# Fitting a Helical Minibinder to RecX

A protein surface rich in lysine and arginine poses a chemical problem: its side chains are flexible and well hydrated, and a binder must repay the cost of ordering them and displacing their water. Here that surface belonged to the regulatory protein RecX from Gammaproteobacteria, and the binder was a 64-residue miniprotein.

Target sequence: MTSQELYDHAVSLLARRDYASGELTRALSKMTENRENIDKALSRLIECGYLDDHRLITHLIDKYVRKKHGPARIKQEIRQKGFSKELIEQVLDKVDVDWYAMARELKVSKFGDEVASEAKEKNKQIRYLQYKGFSMDMIFEALS

Starting binder: SDRELLRELIAAYRDVIARDIGAEAFDSLSLVEKGWRFFFQAAELGVSDETYERLNRAQDELEQ

Folding the sequences together gives this model.
Amino acid sequence: MTSQELYDHAVSLLARRDYASGELTRALSKMTENRENIDKALSRLIECGYLDDHRLITHLIDKYVRKKHGPARIKQEIRQKGFSKELIEQVLDKVDVDWYAMARELKVSKFGDEVASEAKEKNKQIRYLQYKGFSMDMIFEALS
Amino acid sequence: SDRELLRELIAAYRDVIARDIGAEAFDSLSLVEKGWRFFFQAAELGVSDETYERLNRAQDELEQ
């Protein structure tokens, strides 16, 4: 397939929803093995403003923050969407989010305000906050 | 069983969850300690909510 044919198909996909560049690359790779023409189509989409990974990562971070996901989980979720590791880290480093406050709010919402007195209960709370993607520093402060 | 699932996932992801302490130290850990290492990585591994609940029950039982 030519780069123009790939571009036209990509525009039709983007008219339906947003795509990460990696998602779109995977979709176009199902249609052809010609990487050079895929790259040409993607470069043109970026130049035209139809594809903007930085903007999309920012929106995804906001979405996952509203879901009370910690930074480790957000990174993994965005990585699965096909964004580059470098871009994810750049955007996450600049996010103005108080992760320690989020971990505390989530702990209180899920388990109540009381400090766990028994090790079994404390361990359950740690496992949940780890699953939600918070670091041990954030978790220990949330539980205190 | 939920405990069998925990053992299977620990074995499947051993290289990832043992990364920071090395294979020898990791292999000497108890099952409950290996489970703690797995949960440190759970967000990065993309574990589904259903799988998390099963593993949480298994870990809970081990921590009795």

All structures and binding outcomes below were computed, not measured. Each step altered the current lead, the best design to that point, and was compared with it. Every residue mentioned with a number above 64 belongs to RecX, and the rest to the binder.

## The binder's third and fourth helices

Step 1 changed phenylalanine 40 to histidine in helix 3 and aspartate 60 to glutamine in helix 4, and the predicted effect was unfavorable. The pair removed hydrophobic surface and a negative charge, but neither design could be placed reliably on RecX, so no contact explained the result.

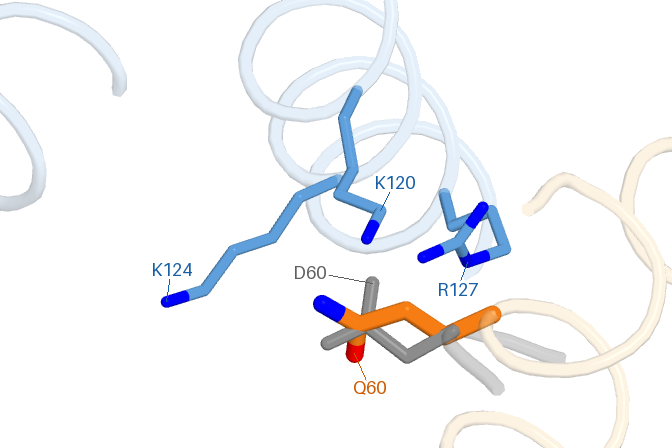
Aspartate 60 to glutamine, with the old side chain gray, the new one orange, and target Lys120, Lys124 and Arg127 blue. Here and below, any dashes link polar atoms that lie close in one sampled model; only those that persist from model to model count as bonds in the text.

In step 2, the variant with glutamate 63 to serine and glutamine 64 to asparagine was predicted to engage RecX less strongly than the starting design. Both C-terminal side chains became shorter and an acid was lost, again with no dependable complex to interpret.

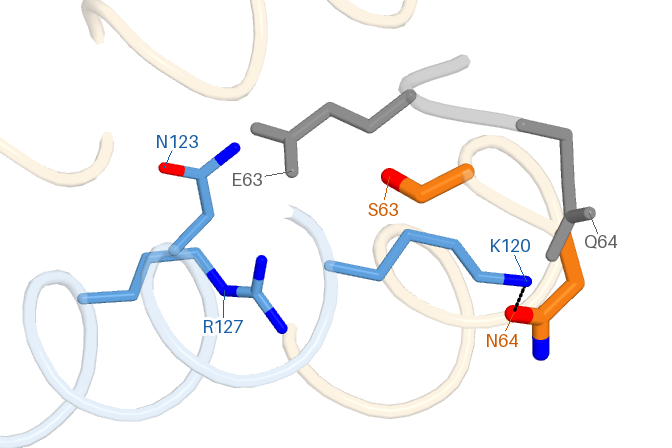
Glutamate 63 to serine and glutamine 64 to asparagine, with target Lys120, Asn123 and Arg127.

Step 3 combined tryptophan 36 to glutamate, alanine 43 to glycine and asparagine 56 to lysine, which hurt predicted binding. Glycine may have loosened helix 3, but the placement remained uncertain and the three effects could not be separated.

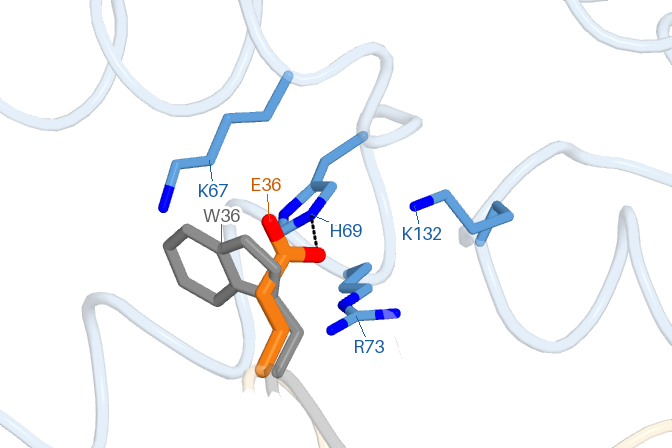
Tryptophan 36 to glutamate, with target Lys67, His69, Arg73 and Lys132.

Step 4 tested phenylalanine 39 to glutamine, and the computed verdict was unfavorable. A polar amide replaced an aromatic ring in helix 3, possibly sacrificing packing, though no reliable contacts were available to show it.

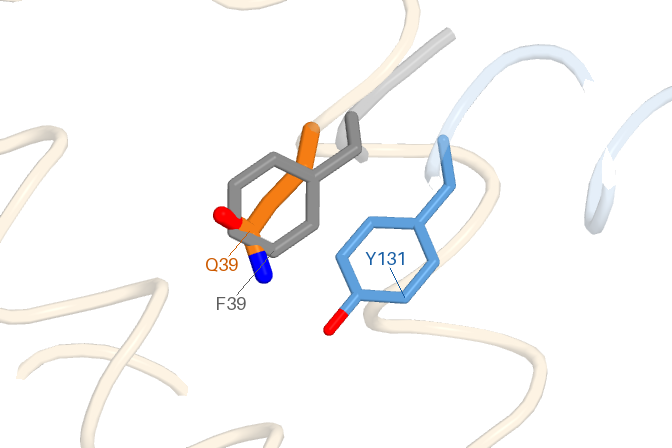
Phenylalanine 39 to glutamine, with target Tyr131.

In step 5, tryptophan 36 to leucine, glutamate 44 to histidine and asparagine 56 to serine gave stronger predicted binding than the start. A defined complex emerged: His44 lay against target Tyr131 and Ser56 hydrogen-bonded to target Arg127, while Leu36 made no consistent contact. No single substitution could be credited, and all three passed into the new lead.

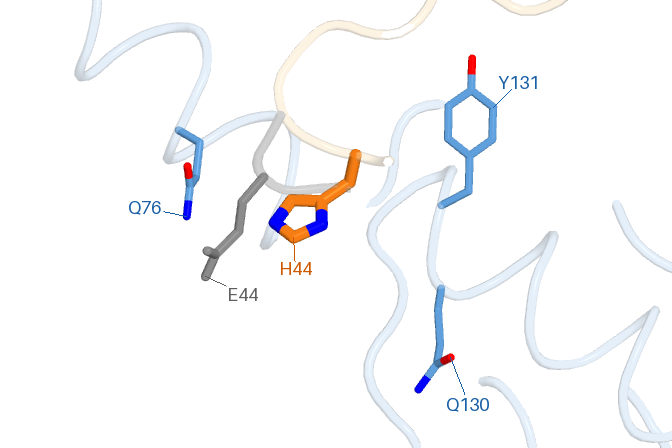
Glutamate 44 to histidine, with target Gln76, Gln130 and Tyr131.

## Around target Arg127

Step 6, glutamine 59 to histidine in helix 4, was about neutral for predicted binding. Gln59 had only grazed target Arg127, and histidine found no lasting partner. Elsewhere, Ala42 and Ala43 met Tyr131 and Asp49 paired with Arg73, while Phe40, His44 and Tyr52 lost interactions. These changes apparently cancelled, and the current lead stayed.

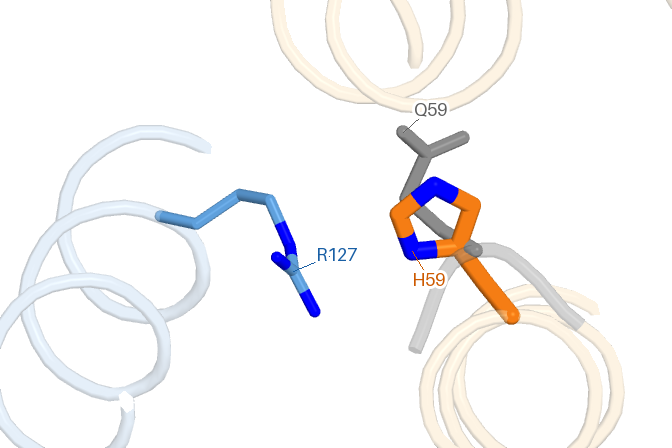
Glutamine 59 to histidine, with target Arg127.

Step 7 evaluated phenylalanine 39 to tyrosine, and the prediction was strongly unfavorable. Phe39 had rested against target Arg127, and with one added hydroxyl the binder no longer docked reliably. The site may have lacked either room or a hydrogen-bond partner for that group.

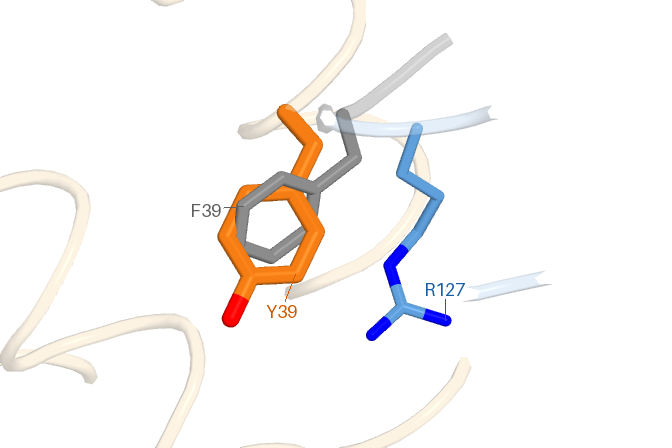
Phenylalanine 39 to tyrosine, with target Arg127.

The step 8 variant, with alanine 43 to glutamate, glutamate 53 to tyrosine and glutamate 63 to glutamine, was predicted to bind far less strongly than the current lead. Glu53 had formed a salt bridge with target Lys110, while Ala43 had brushed Tyr131 and Glu63 had brushed Lys120 and Arg127. No defined complex remained. Removing two acids near basic residues was one plausible cause, and placing a charge at position 43 was another.

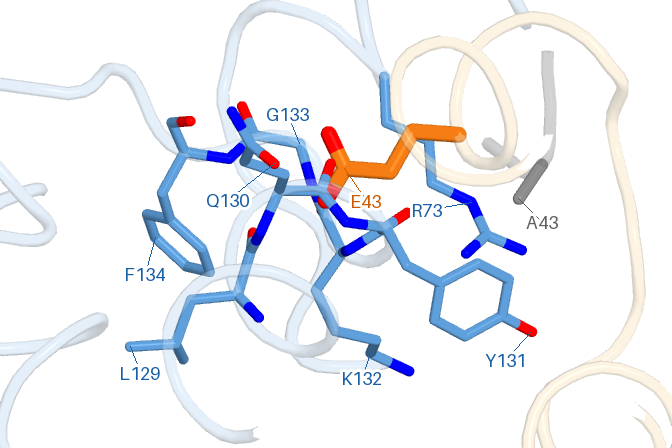
Alanine 43 to glutamate, with target Arg73, Gln130, Tyr131 and Lys132.

## Around target Gln130 and Tyr131

Step 9 paired serine 30 to proline with phenylalanine 40 to lysine, which helped predicted binding. Lys40 packed against target Gln130 as phenylalanine had, presumably through its methylene groups, and Gln59 settled against Arg127. Position 30 had no persistent target contact before or after, though proline may have stiffened its loop. Both substitutions were carried forward.

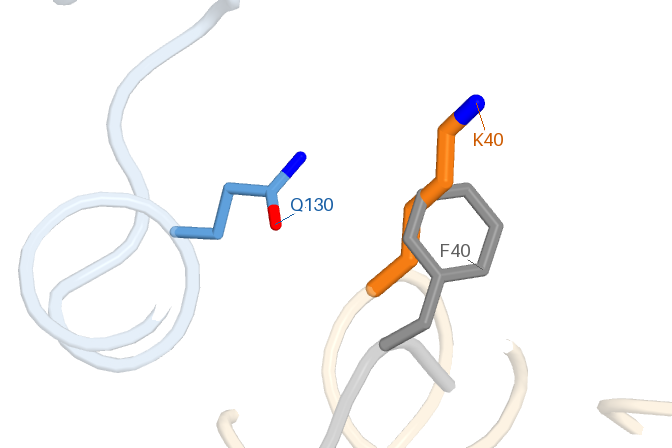
Phenylalanine 40 to lysine, with target Gln130.

Step 10 tested lysine 40 to asparagine, histidine 44 to serine and tyrosine 52 to tryptophan, and the computed effect was strongly unfavorable. In the lead, His44 touched target Arg73 and Tyr131, while Tyr52 in helix 4 nestled among Arg127, Tyr128 and Tyr131 and hydrogen-bonded to the Tyr128 backbone. The variant had no reliable placement, perhaps because a larger ring without a hydroxyl fitted poorly, or because the two shorter side chains lost their reach.

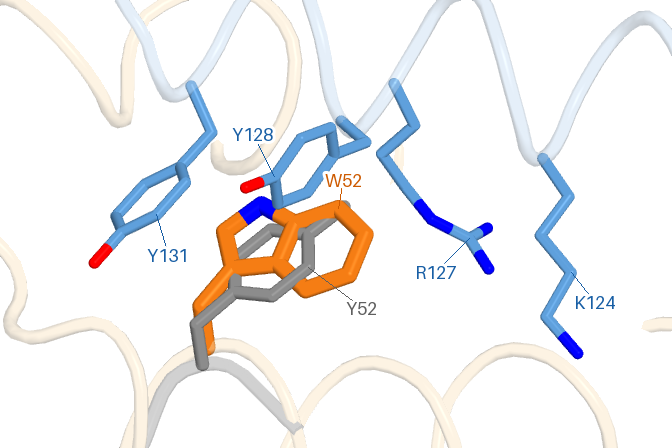
Tyrosine 52 to tryptophan, with target Lys124, Arg127, Tyr128 and Tyr131.

In step 11, lysine 40 to arginine, tyrosine 52 to phenylalanine and serine 56 to threonine gave far weaker modelled binding. Each looked conservative, yet together they left the docking uncertain. Phenylalanine lacked the hydroxyl for bonding to target Tyr128, threonine added a methyl group beside the bond to Arg127, and arginine enlarged the group facing Gln130.

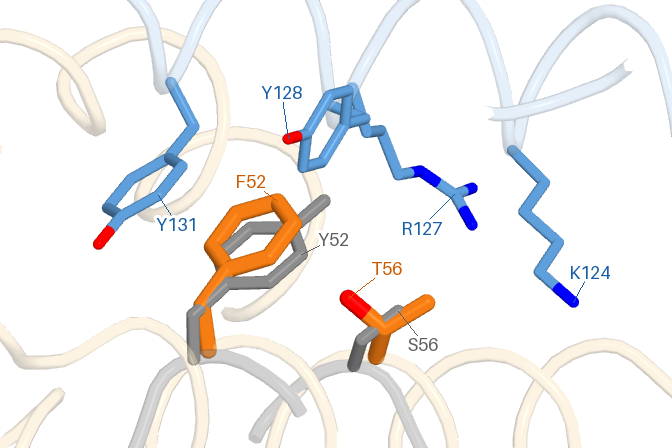
Tyrosine 52 to phenylalanine and serine 56 to threonine, with target Arg127, Tyr128 and Tyr131.

Step 12, alanine 43 to leucine with tyrosine 52 to arginine, greatly hurt predicted binding. Leucine added bulk near target Tyr131, and arginine replaced a well-packed ring with a positive charge beside target Arg127. On this evidence alone, either could have explained why the binder lost its defined position.

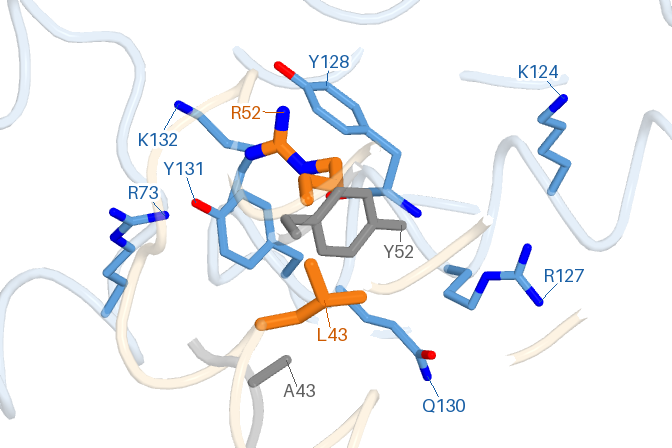
Tyrosine 52 to arginine and alanine 43 to leucine, with target Arg73, Arg127, Tyr128 and Tyr131.

Step 13 examined lysine 40 to arginine alone, and the prediction was strongly unfavorable. Arg40 failed to hold target Gln130. His44 left Arg73 and Tyr131, and Leu45 left Gln76, although Ala42 reached Tyr131. With charge unchanged, side-chain shape was the likelier problem, and this substitution might have accounted for much of step 11.

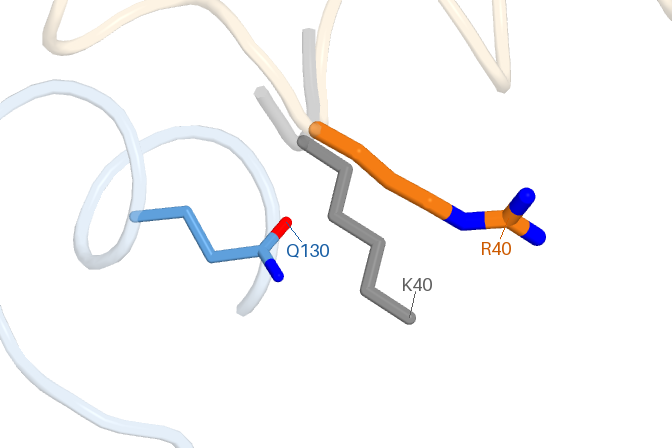
Lysine 40 to arginine, with target Gln130.

In step 14, the variant with lysine 40 to valine and histidine 44 to valine was expected to engage RecX less strongly than the current lead. Val40 only skimmed target Gln130, as Val44 did Tyr131, suggesting that these branched side chains were too short. Leu45 replaced Val47 against Tyr131, and Ser56 lost its hydrogen bond to Arg127.

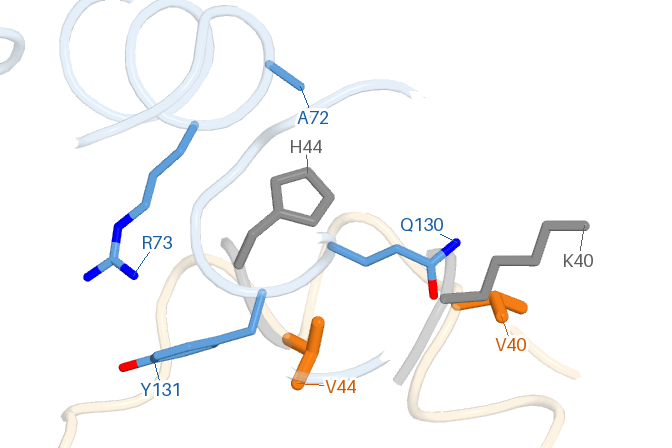
Histidine 44 to valine and lysine 40 to valine, with target Ala72, Arg73, Gln130 and Tyr131.

Step 15, alanine 43 to leucine alone, greatly helped predicted binding. Where alanine had scarcely reached target Tyr131, leucine packed against Ala72, Arg73, Gln76 and Tyr131, and its backbone hydrogen-bonded to Gln76. It appeared to fill a hollow that a methyl group had left vacant. The binder shifted, giving up contacts at His44 and Leu45, while Ala42 met Tyr131, Asp49 formed a salt bridge with Arg73, and Asp60 packed against Lys124.

This variant became the current lead. It also pointed to Arg52 as the likely trouble in step 12, where a useful substitution had been masked by its companion.

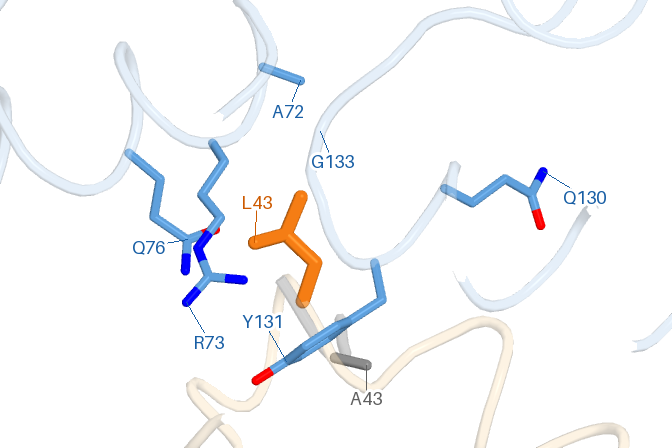
Alanine 43 to leucine, with target Ala72, Arg73, Gln76 and Tyr131.

## The basic patches and the flanks of Tyr131

Step 16 tested alanine 42 to valine with glutamate 63 to aspartate, and the computed verdict was strongly unfavorable. Ala42 had sat against target Tyr131, while Glu63 had made a salt bridge to Arg127 and a backbone hydrogen bond to Lys120. The variant could not be placed reliably. Valine may have crowded the ring, or the shorter acid may have missed its partner.

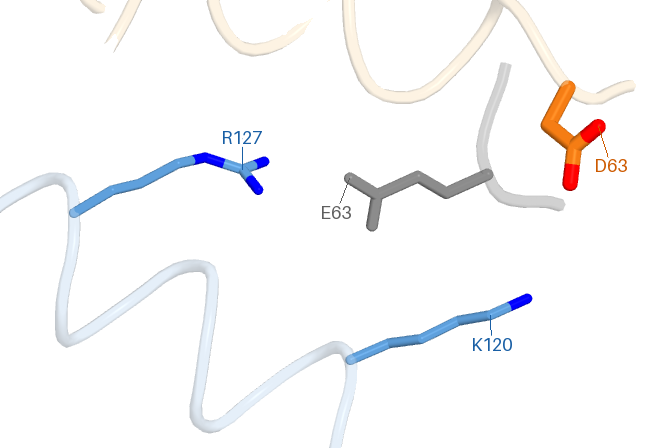
Glutamate 63 to aspartate, with target Lys120 and Arg127.

In step 17, serine 56 to aspartate with aspartate 60 to threonine gave predicted binding about as strong as the current lead's. Asp56 took over the salt bridges from Asp60 to target Lys124 and Arg127, which Ser56 had only grazed. Thr60 hydrogen-bonded to Arg127, and Gln59 packed against it. Moving the acid by one helical turn seemed an even trade, and the lead was unchanged.

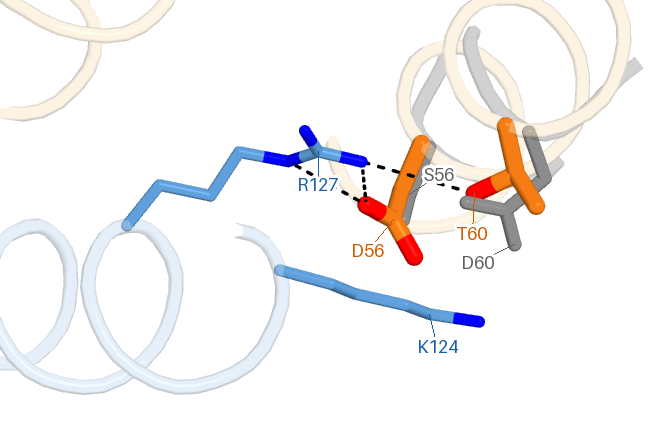
Aspartate 60 to threonine and serine 56 to aspartate, with target Lys124 and Arg127.

Step 18, aspartate 49 to valine in helix 4, greatly hurt modelled binding. Valine kept the backbone hydrogen bond to target Tyr131 and packed against that residue, but lost the side-chain hydrogen bond to it and the salt bridges to Arg73 and Lys132. Nonpolar contact apparently could not replace a carboxylate between two positive charges.

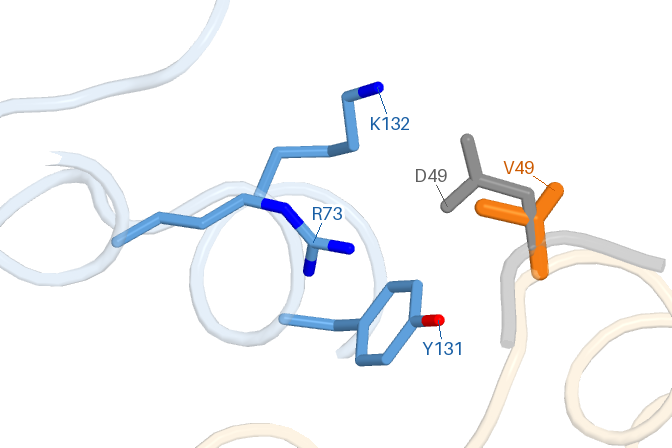
Aspartate 49 to valine, with target Arg73, Tyr131 and Lys132.

Step 19 evaluated leucine 43 to phenylalanine with glycine 46 to tyrosine, and the prediction was strongly unfavorable. No defined complex survived. The rigid ring may have overfilled the hollow that suited leucine, or the loop passing target Gln76 may have needed glycine's flexibility.

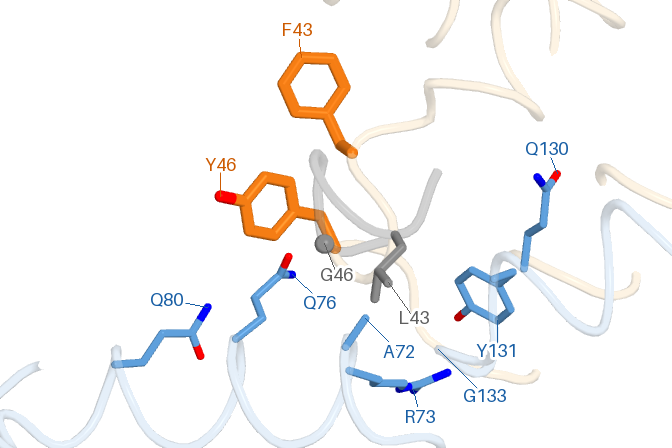
Leucine 43 to phenylalanine and glycine 46 to tyrosine, with target Arg73, Gln76, Gln80 and Tyr131.

## The assembled interface

The best design came from step 15 and was predicted to bind far better than the start, with a confidently modelled interface. Its new residues were Pro30, Leu36, Lys40, Leu43, His44 and Ser56.

Final binder: SDRELLRELIAAYRDVIARDIGAEAFDSLPLVEKGLRFFKQALHLGVSDETYERLSRAQDELEQ

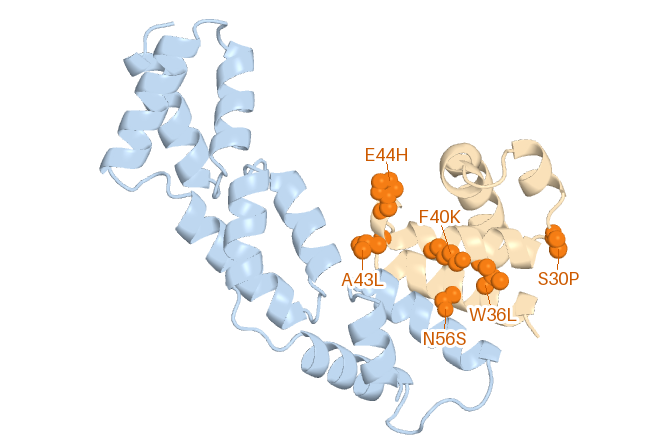
The final complex, with RecX pale blue, the binder pale orange, and side chains differing from the start as orange spheres.

The predictions favored a binder that surrounded target Tyr131: a medium aliphatic side chain at position 43, alanine at 42, backbone hydrogen bonds from loop residues 47 and 48, and a tyrosine at 52 that both packed and bonded to the target backbone. Phenylalanine suited position 39, against Arg127. Along helix 4 they favored acids facing target bases: Asp49 with Arg73 and Lys132, Glu53 with Lys110, an aspartate at 60 or 56 with Lys124 and Arg127, and Glu63 with Arg127.

The clearest things to avoid were tyrosine or glutamine at 39, arginine at 40, and valine in place of the acid at 49. The predictions also disfavored replacing Tyr52, enlarging residues 42 or 46, shortening Glu63, and putting an acid or a ring at 43, although those substitutions were tested only in combination.